The target, the 26S proteasome regulatory subunit 4 homolog of Camellia sinensis (possibly a single domain), had this sequence: MGLNRIIEGKLRFPLPDIKTRRRIFQIHKSRMMLADDVNLEEFVMTKDEFSGADIKAICTEAGLLALRERRMKVTHSDFKKAKDKVMFKKKEGVPEGLYM

The starting design was a 93-residue minibinder: SLSPAARSFRRRGLLMMVNNAGARAEDEATRERAERLRRRIEERLAELGDGDYDDLPPEDREAAVREFQAMMDAAGERSPAELIALYERFLDQ

Modelled complex:
Amino acid sequence: MGLNRIIEGKLRFPLPDIKTRRRIFQIHKSRMMLADDVNLEEFVMTKDEFSGADIKAICTEAGLLALRERRMKVTHSDFKKAKDKVMFKKKEGVPEGLYM
Amino acid sequence: SLSPAARSFRRRGLLMMVNNAGARAEDEATRERAERLRRRIEERLAELGDGDYDDLPPEDREAAVREFQAMMDAAGERSPAELIALYERFLDQ
Repeated sequence: MGLNRIIEGKLRFPLPDIKTRRRIFQIHKSRMMLADDVNLEEFVMTKDEFSGADIKAICTEAGLLALRERRMKVTHSDFKKAKDKVMFKKKEGVPEGLYM
Repeated sequence: SLSPAARSFRRRGLLMMVNNAGARAEDEATRERAERLRRRIEERLAELGDGDYDDLPPEDREAAVREFQAMMDAAGERSPAELIALYERFLDQ
């Protein structure tokens, strides 16, 4: 009887769905001052396969980009650059976390 | 320990988070506490000078990043009043 192995494979920790991604973005962005131009739905609705850790890294990286430029608000551009950076490091096999 | 420039960067991150908590606070007491904390952070920033993040040694950049990430993680799902109390402890470290 081998059903447990198949079920266990299907029970591996799945990537968050859209509703869960939206919640995770809201949690992390609620700690930072955001500019009025930020549209987080663009990143929530993407087809990219983001883990919860990826979303955390994107939000943290966006905040760091603003701070590097001595800005006190995180812009939509910061989030776009943060996403690109996180996705680039994933393709190179760099361990998860901030890669500054 | 962090260099003065790295501490300055960390404190600017803390200031951004304090401003957020103060803006979200629904009661006057919490907003006043946030404003007092903001002024304390600004006084400490004036003492440290203002280094460029891109000129920091790599290990100082990594440490400043880890500290900002740690503050973000510790904030969690706290209320504005709880956040201000937490951020006061961060400043005192």

The target site combined a largely nonpolar patch (helical Thr60, Gly63, Leu64 and Leu67, with loop residues Met32, Met33 and Met72) and the basic residues Arg23, Arg31, Lys56, Arg68 and Arg70. The binder met it with helices 1 and 3 and nearby loops. Below, residues belong to the binder unless marked as the target's. Every structure and outcome here came from computation rather than experiment.

In round 1, with proline in place of Met16 and tyrosine in place of Val65, the binder was predicted to hold the target less firmly than the starting design. Position 16 lost target Val74, while position 65 traded target Met100 for target Thr60 and Glu61. Proline may also have strained helix 1.

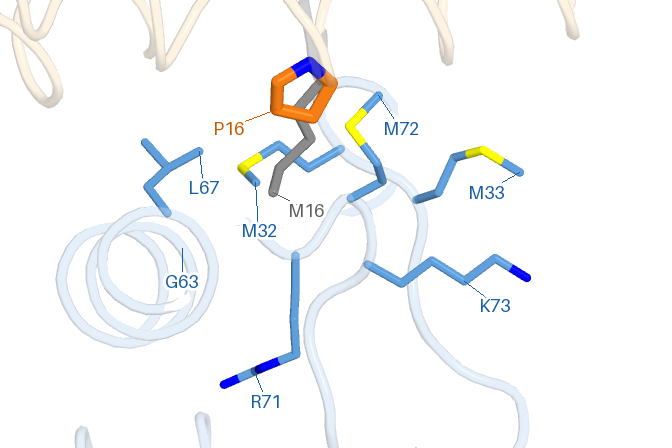
Proline in place of Met16 near target Met32, Leu67 and Met72, with the old side chain gray, the new one orange and target residues blue. Each close-up shows one of several predicted models, with close polar atoms joined by dashes; a bond that most other predictions lack is treated as absent in the text.

After round 2 put aspartate in place of Leu15 and leucine in place of Asn20, the modelled hold was looser. Leucine could not reproduce asparagine's hydrogen bonds to the backbone of target Ser30 and Met32. Aspartate set a charge against nonpolar target Met72, another plausible cost.

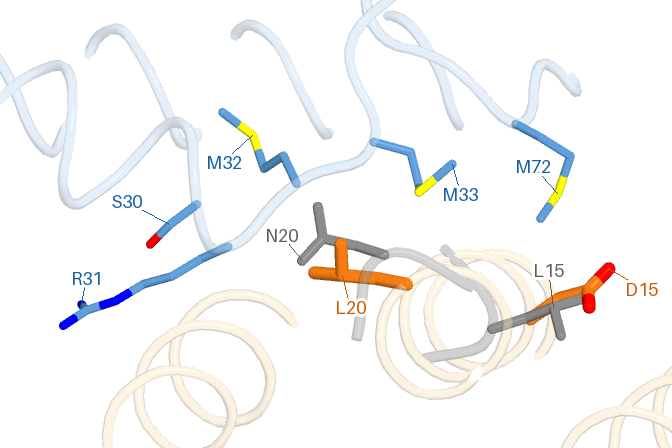
Leucine in place of Asn20 and aspartate in place of Leu15, with target Ser30, Met32 and Met72.

Round 3 placed isoleucine at Val65, glutamine at Met72 and glutamate at Tyr87, and predicted binding deteriorated. The polar glutamine only grazed target Arg31 and Met32, where methionine had nestled. Ile65 kept target Leu64 but lost target Met100, and position 87 stayed off the interface.

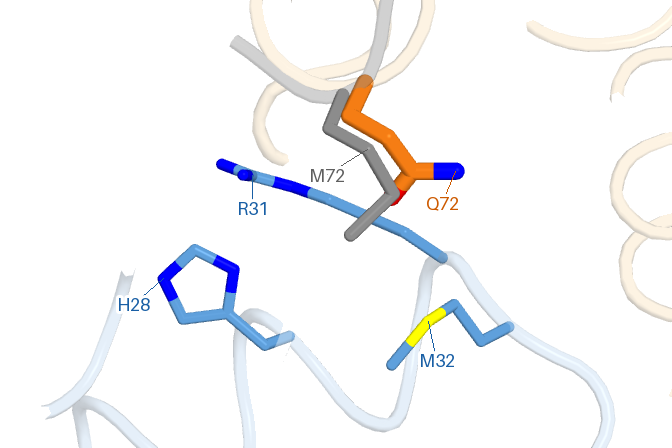
Glutamine in place of Met72, with target His28, Arg31 and Met32.

For round 4, with isoleucine in place of Met16 and serine in place of Ala75, computed binding strength shrank. Serine still touched target Arg31, but isoleucine lost target Met32 and Val74, perhaps for want of methionine's reach.

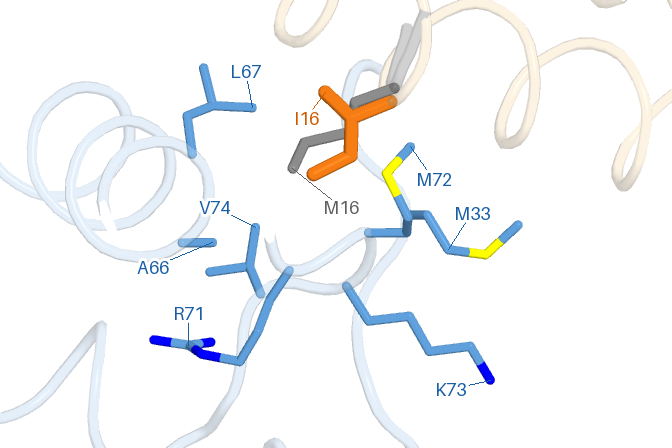
Isoleucine in place of Met16, with target Leu67, Met72 and Val74.

Round 5 tried tyrosine in place of Phe9 and leucine in place of Arg78, and predicted affinity sank. Tyrosine hydrogen-bonded to the backbone of target Leu64 but gave up packing against that residue and target Arg68, apparently a poor trade. Position 78 made no lasting contact either way.

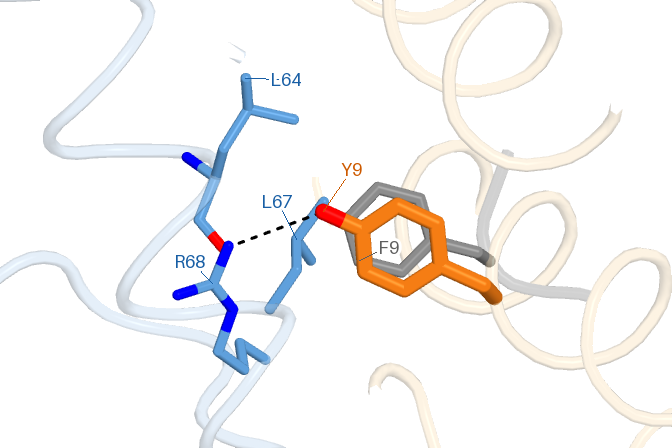
Tyrosine in place of Phe9, with target Leu64, Leu67 and Arg68.

In round 6, with leucine in place of Phe68 and glycine in place of Asp73, modelled recognition was poorer. The ring had covered target Thr60, Gly63, Leu64 and Leu67, of which leucine reached only the last. Glycine also erased the salt bridge to target Lys56, so either loss could have mattered.

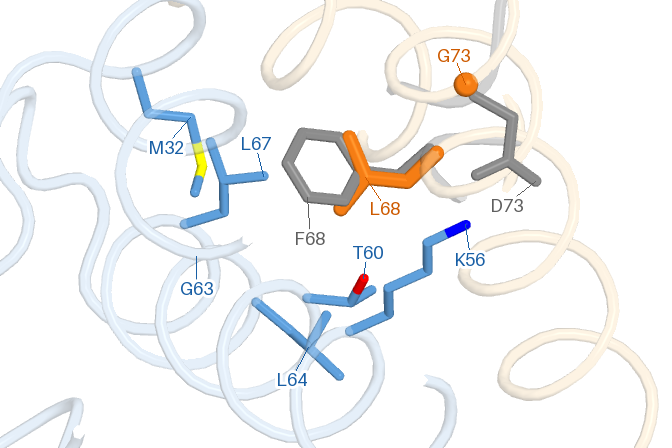
Leucine in place of Phe68 and glycine in place of Asp73, with target Lys56, Thr60, Leu64 and Leu67.

With isoleucine in place of Val65 alone, the round 7 binder was predicted to hold about as firmly, and the starting design was retained. Both branched side chains lay against target Leu64 and Met100. This suggested that the decline in round 3 came from its other substitutions.

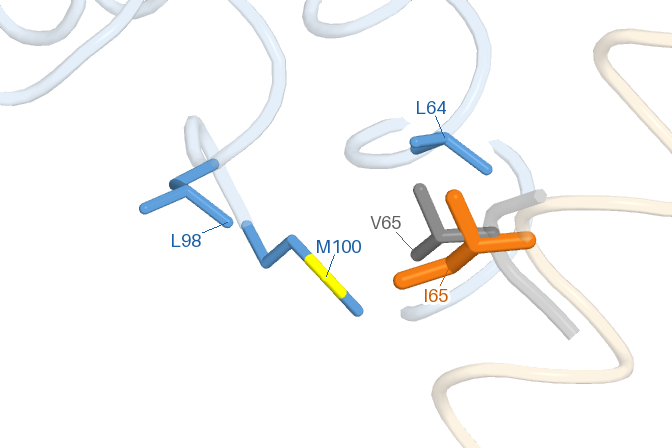
Isoleucine in place of Val65, with target Leu64 and Met100.

After round 8 put phenylalanine in place of Arg24 and alanine in place of Gly76, the computed grip loosened. Arg24's hydrogen bond to the backbone of target Ser30 vanished, as did the bond between Gly76's backbone and target Arg31. Only glancing contacts replaced them.

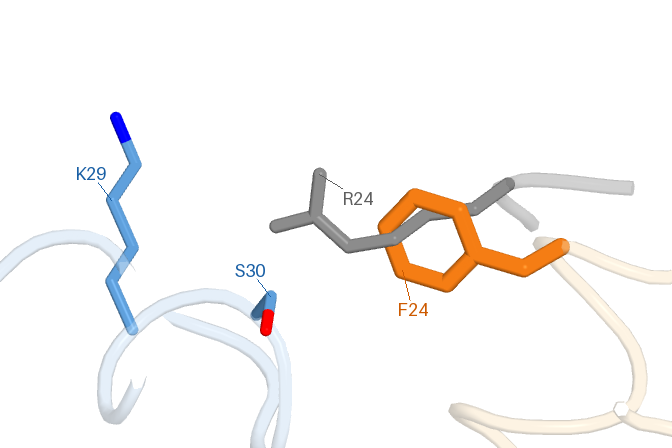
Phenylalanine in place of Arg24, with target Lys29 and Ser30.

Round 9 placed proline at Phe9, serine at Asp50 and methionine at Glu77, and predicted binding deteriorated sharply. Position 9 let go of the target helix, and the acids' salt bridges to target Arg70 and Arg23, respectively, disappeared. The losses probably compounded.

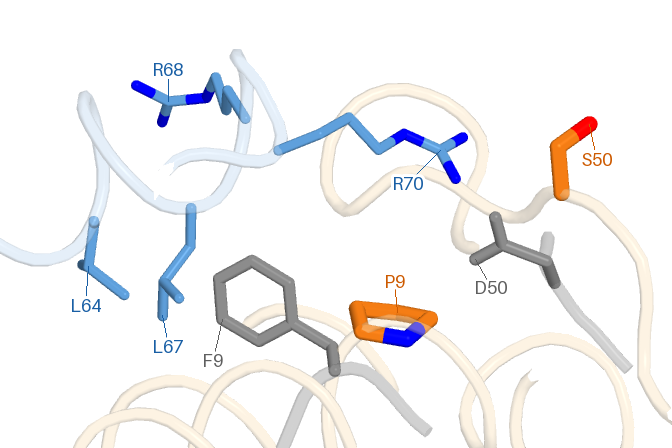
Proline in place of Phe9 and serine in place of Asp50, with target Leu64, Leu67, Arg68 and Arg70.

For round 10, with isoleucine in place of Asp50 and valine in place of Ala75, computed binding strength fell. Valine preserved the contact with target Arg31, making the lost salt bridge from position 50 to target Arg70 the likelier cause.

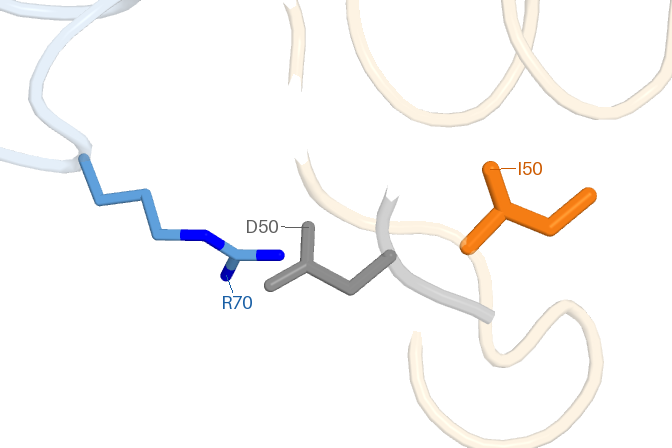
Isoleucine in place of Asp50, with target Arg70.

Round 11 tried serine in place of Asp73 and proline in place of Tyr87, and predicted affinity sank far below the best design so far, still the starting one. Serine forfeited the salt bridge to target Lys56. Proline made no steady target contact but may have disrupted helix 4.

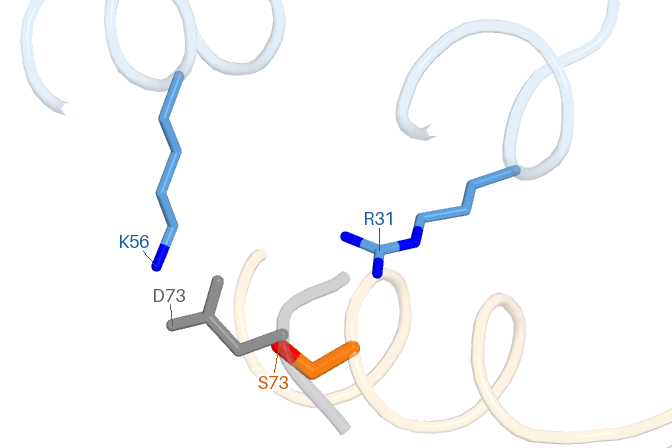
Serine in place of Asp73, with target Arg31 and Lys56.

In round 12, with arginine in place of Ala70 and methionine in place of Leu83, modelled recognition was better, and both were carried forward. Position 70 stayed off the interface, Met83 newly brushed target Ser30 and Arg31, and the backbone of binder Met72 gained a hydrogen bond to target Arg31. Neither substitution could be credited separately.

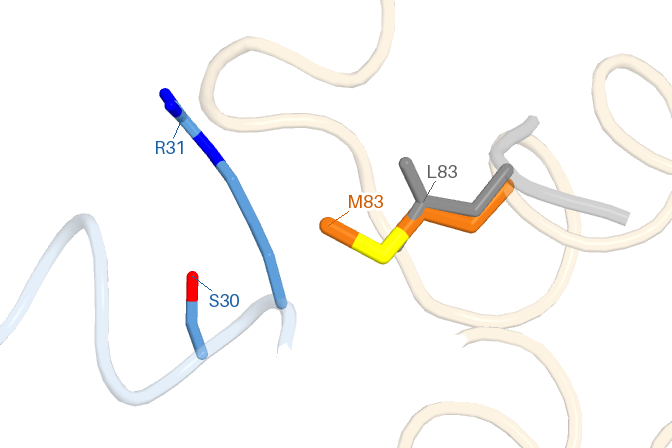
Methionine in place of Leu83, with target Ser30 and Arg31.

With glutamate in place of Asp52, the round 13 binder was predicted to hold about as firmly as the best design so far, which stayed unchanged. The longer acid turned a faint contact with target Arg70 into a salt bridge, perhaps redundant beside Asp50's.

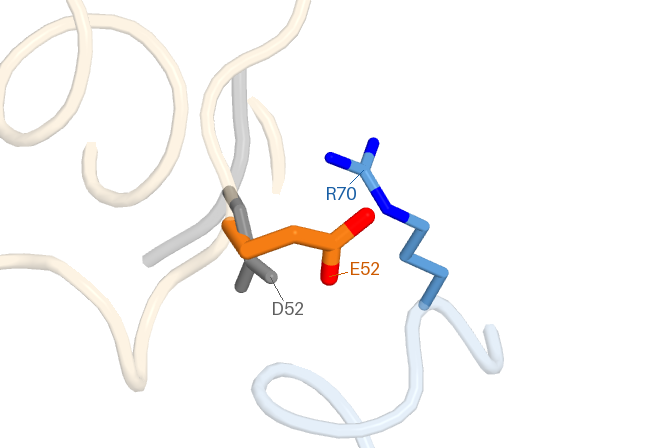
Glutamate in place of Asp52, with target Arg70.

After round 14 put alanine in place of Gly13, the modelled hold tightened, and the substitution was kept. The added methyl group rested on target Leu67, which glycine had scarcely reached. Alanine may also have steadied helix 1.

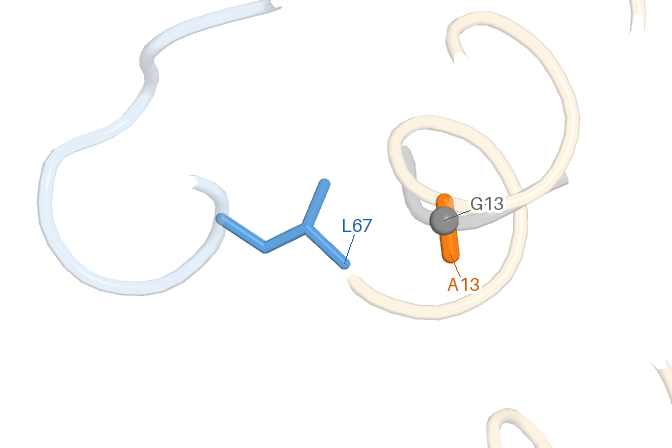
Alanine in place of Gly13, with target Leu67.

Round 15 placed tyrosines at Arg12 and Phe68 and aspartate at Ala75, and predicted binding deteriorated greatly. Position 12's hydrogen bond moved from the backbone of target Leu67 to that of target Arg70, and Asp75 lost target Arg31 despite their opposite charges. Tyr68 kept phenylalanine's contacts, though burying its hydroxyl may have been costly.

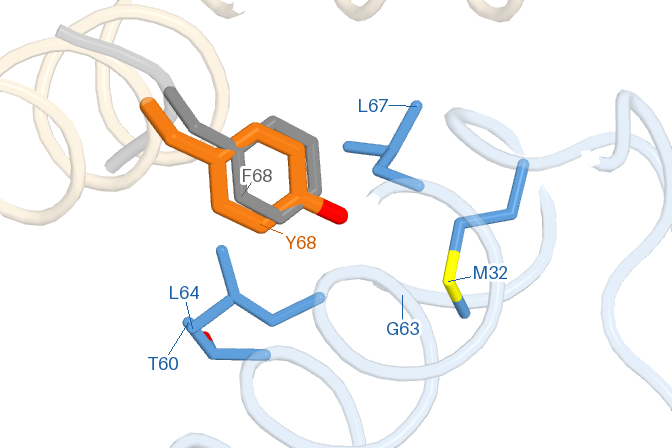
Tyrosine in place of Phe68, with target Thr60, Gly63, Leu64 and Leu67.

For round 16, with tryptophan in place of Met72, computed binding strength shrank. Tryptophan kept the old contacts, hydrogen-bonded to target His28 and reached target Cys59 and Thr60. However, Met16 lost target Met33, and Asn20 lost target Ser30 and Arg31 while gaining a bond to target Met32. The bulky ring may have displaced helix 1.

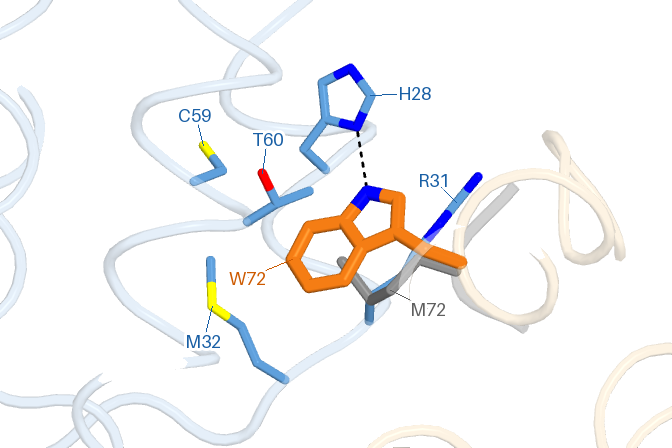
Tryptophan in place of Met72, with target His28, Arg31, Met32, Cys59 and Thr60.

Round 17 tried prolines in place of Ala5 and Gln69 and tryptophan in place of Tyr53, and predicted affinity rose, so all were kept. Position 5 remained off the interface, and Pro69 still touched target Thr60. Positions 53 and 54 lost target Arg68, while Phe9 regained it and Phe68 gained target Met32. These contacts did not clearly explain the improvement.

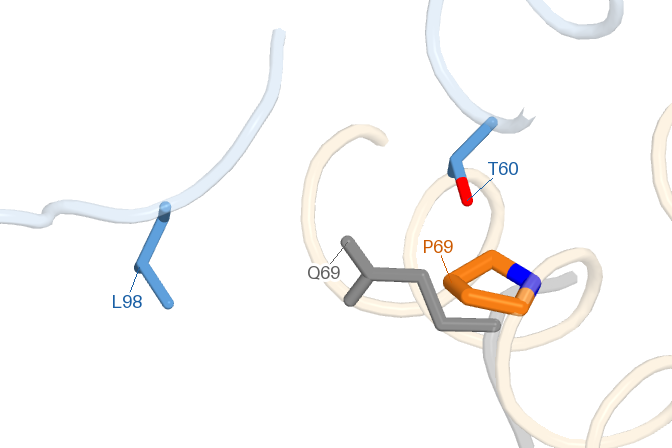
Proline in place of Gln69, with target Thr60 and Leu98.

The best design overall carried Pro5, Ala13, Trp53, Pro69, Arg70 and Met83. Its interface was modelled with confidence, and it was predicted to bind far better than the start: SLSPPARSFRRRALLMMVNNAGARAEDEATRERAERLRRRIEERLAELGDGDWDDLPPEDREAAVREFPRMMDAAGERSPAEMIALYERFLDQ

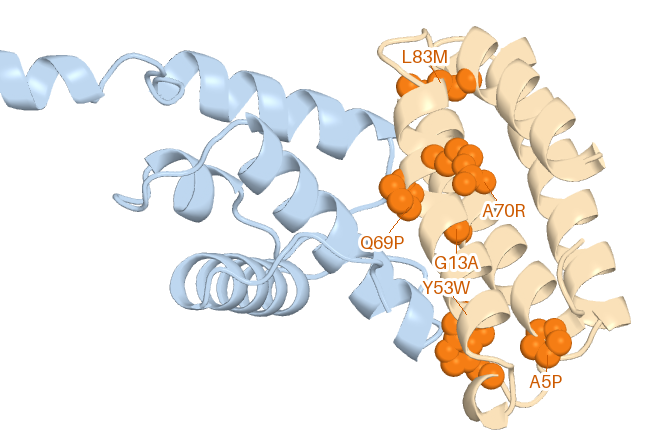
The final complex, target pale blue and binder pale orange, with side chains that differ from the start as orange spheres.

The predictions favored a nonpolar core: phenylalanines at 9 and 68 over target Leu64 and Leu67, alanine at 13 against target Leu67, flexible methionines at 16 and 72 around target Met32, and valine or isoleucine at 65. Around it, they favored Asn20 and Arg24 bonding to the target backbone, small Ala75 and Gly76 beside target Arg31, and acids at 50, 73 and 77 facing target Arg70, Lys56 and Arg23. Many of these preferences were inferred from combined substitutions.

With that caution, the predictions argued against removing those acids, putting polar groups in the core, placing tryptophan at 72, or introducing proline at 9, 16 or 87, although proline was accommodated at 5 and 69.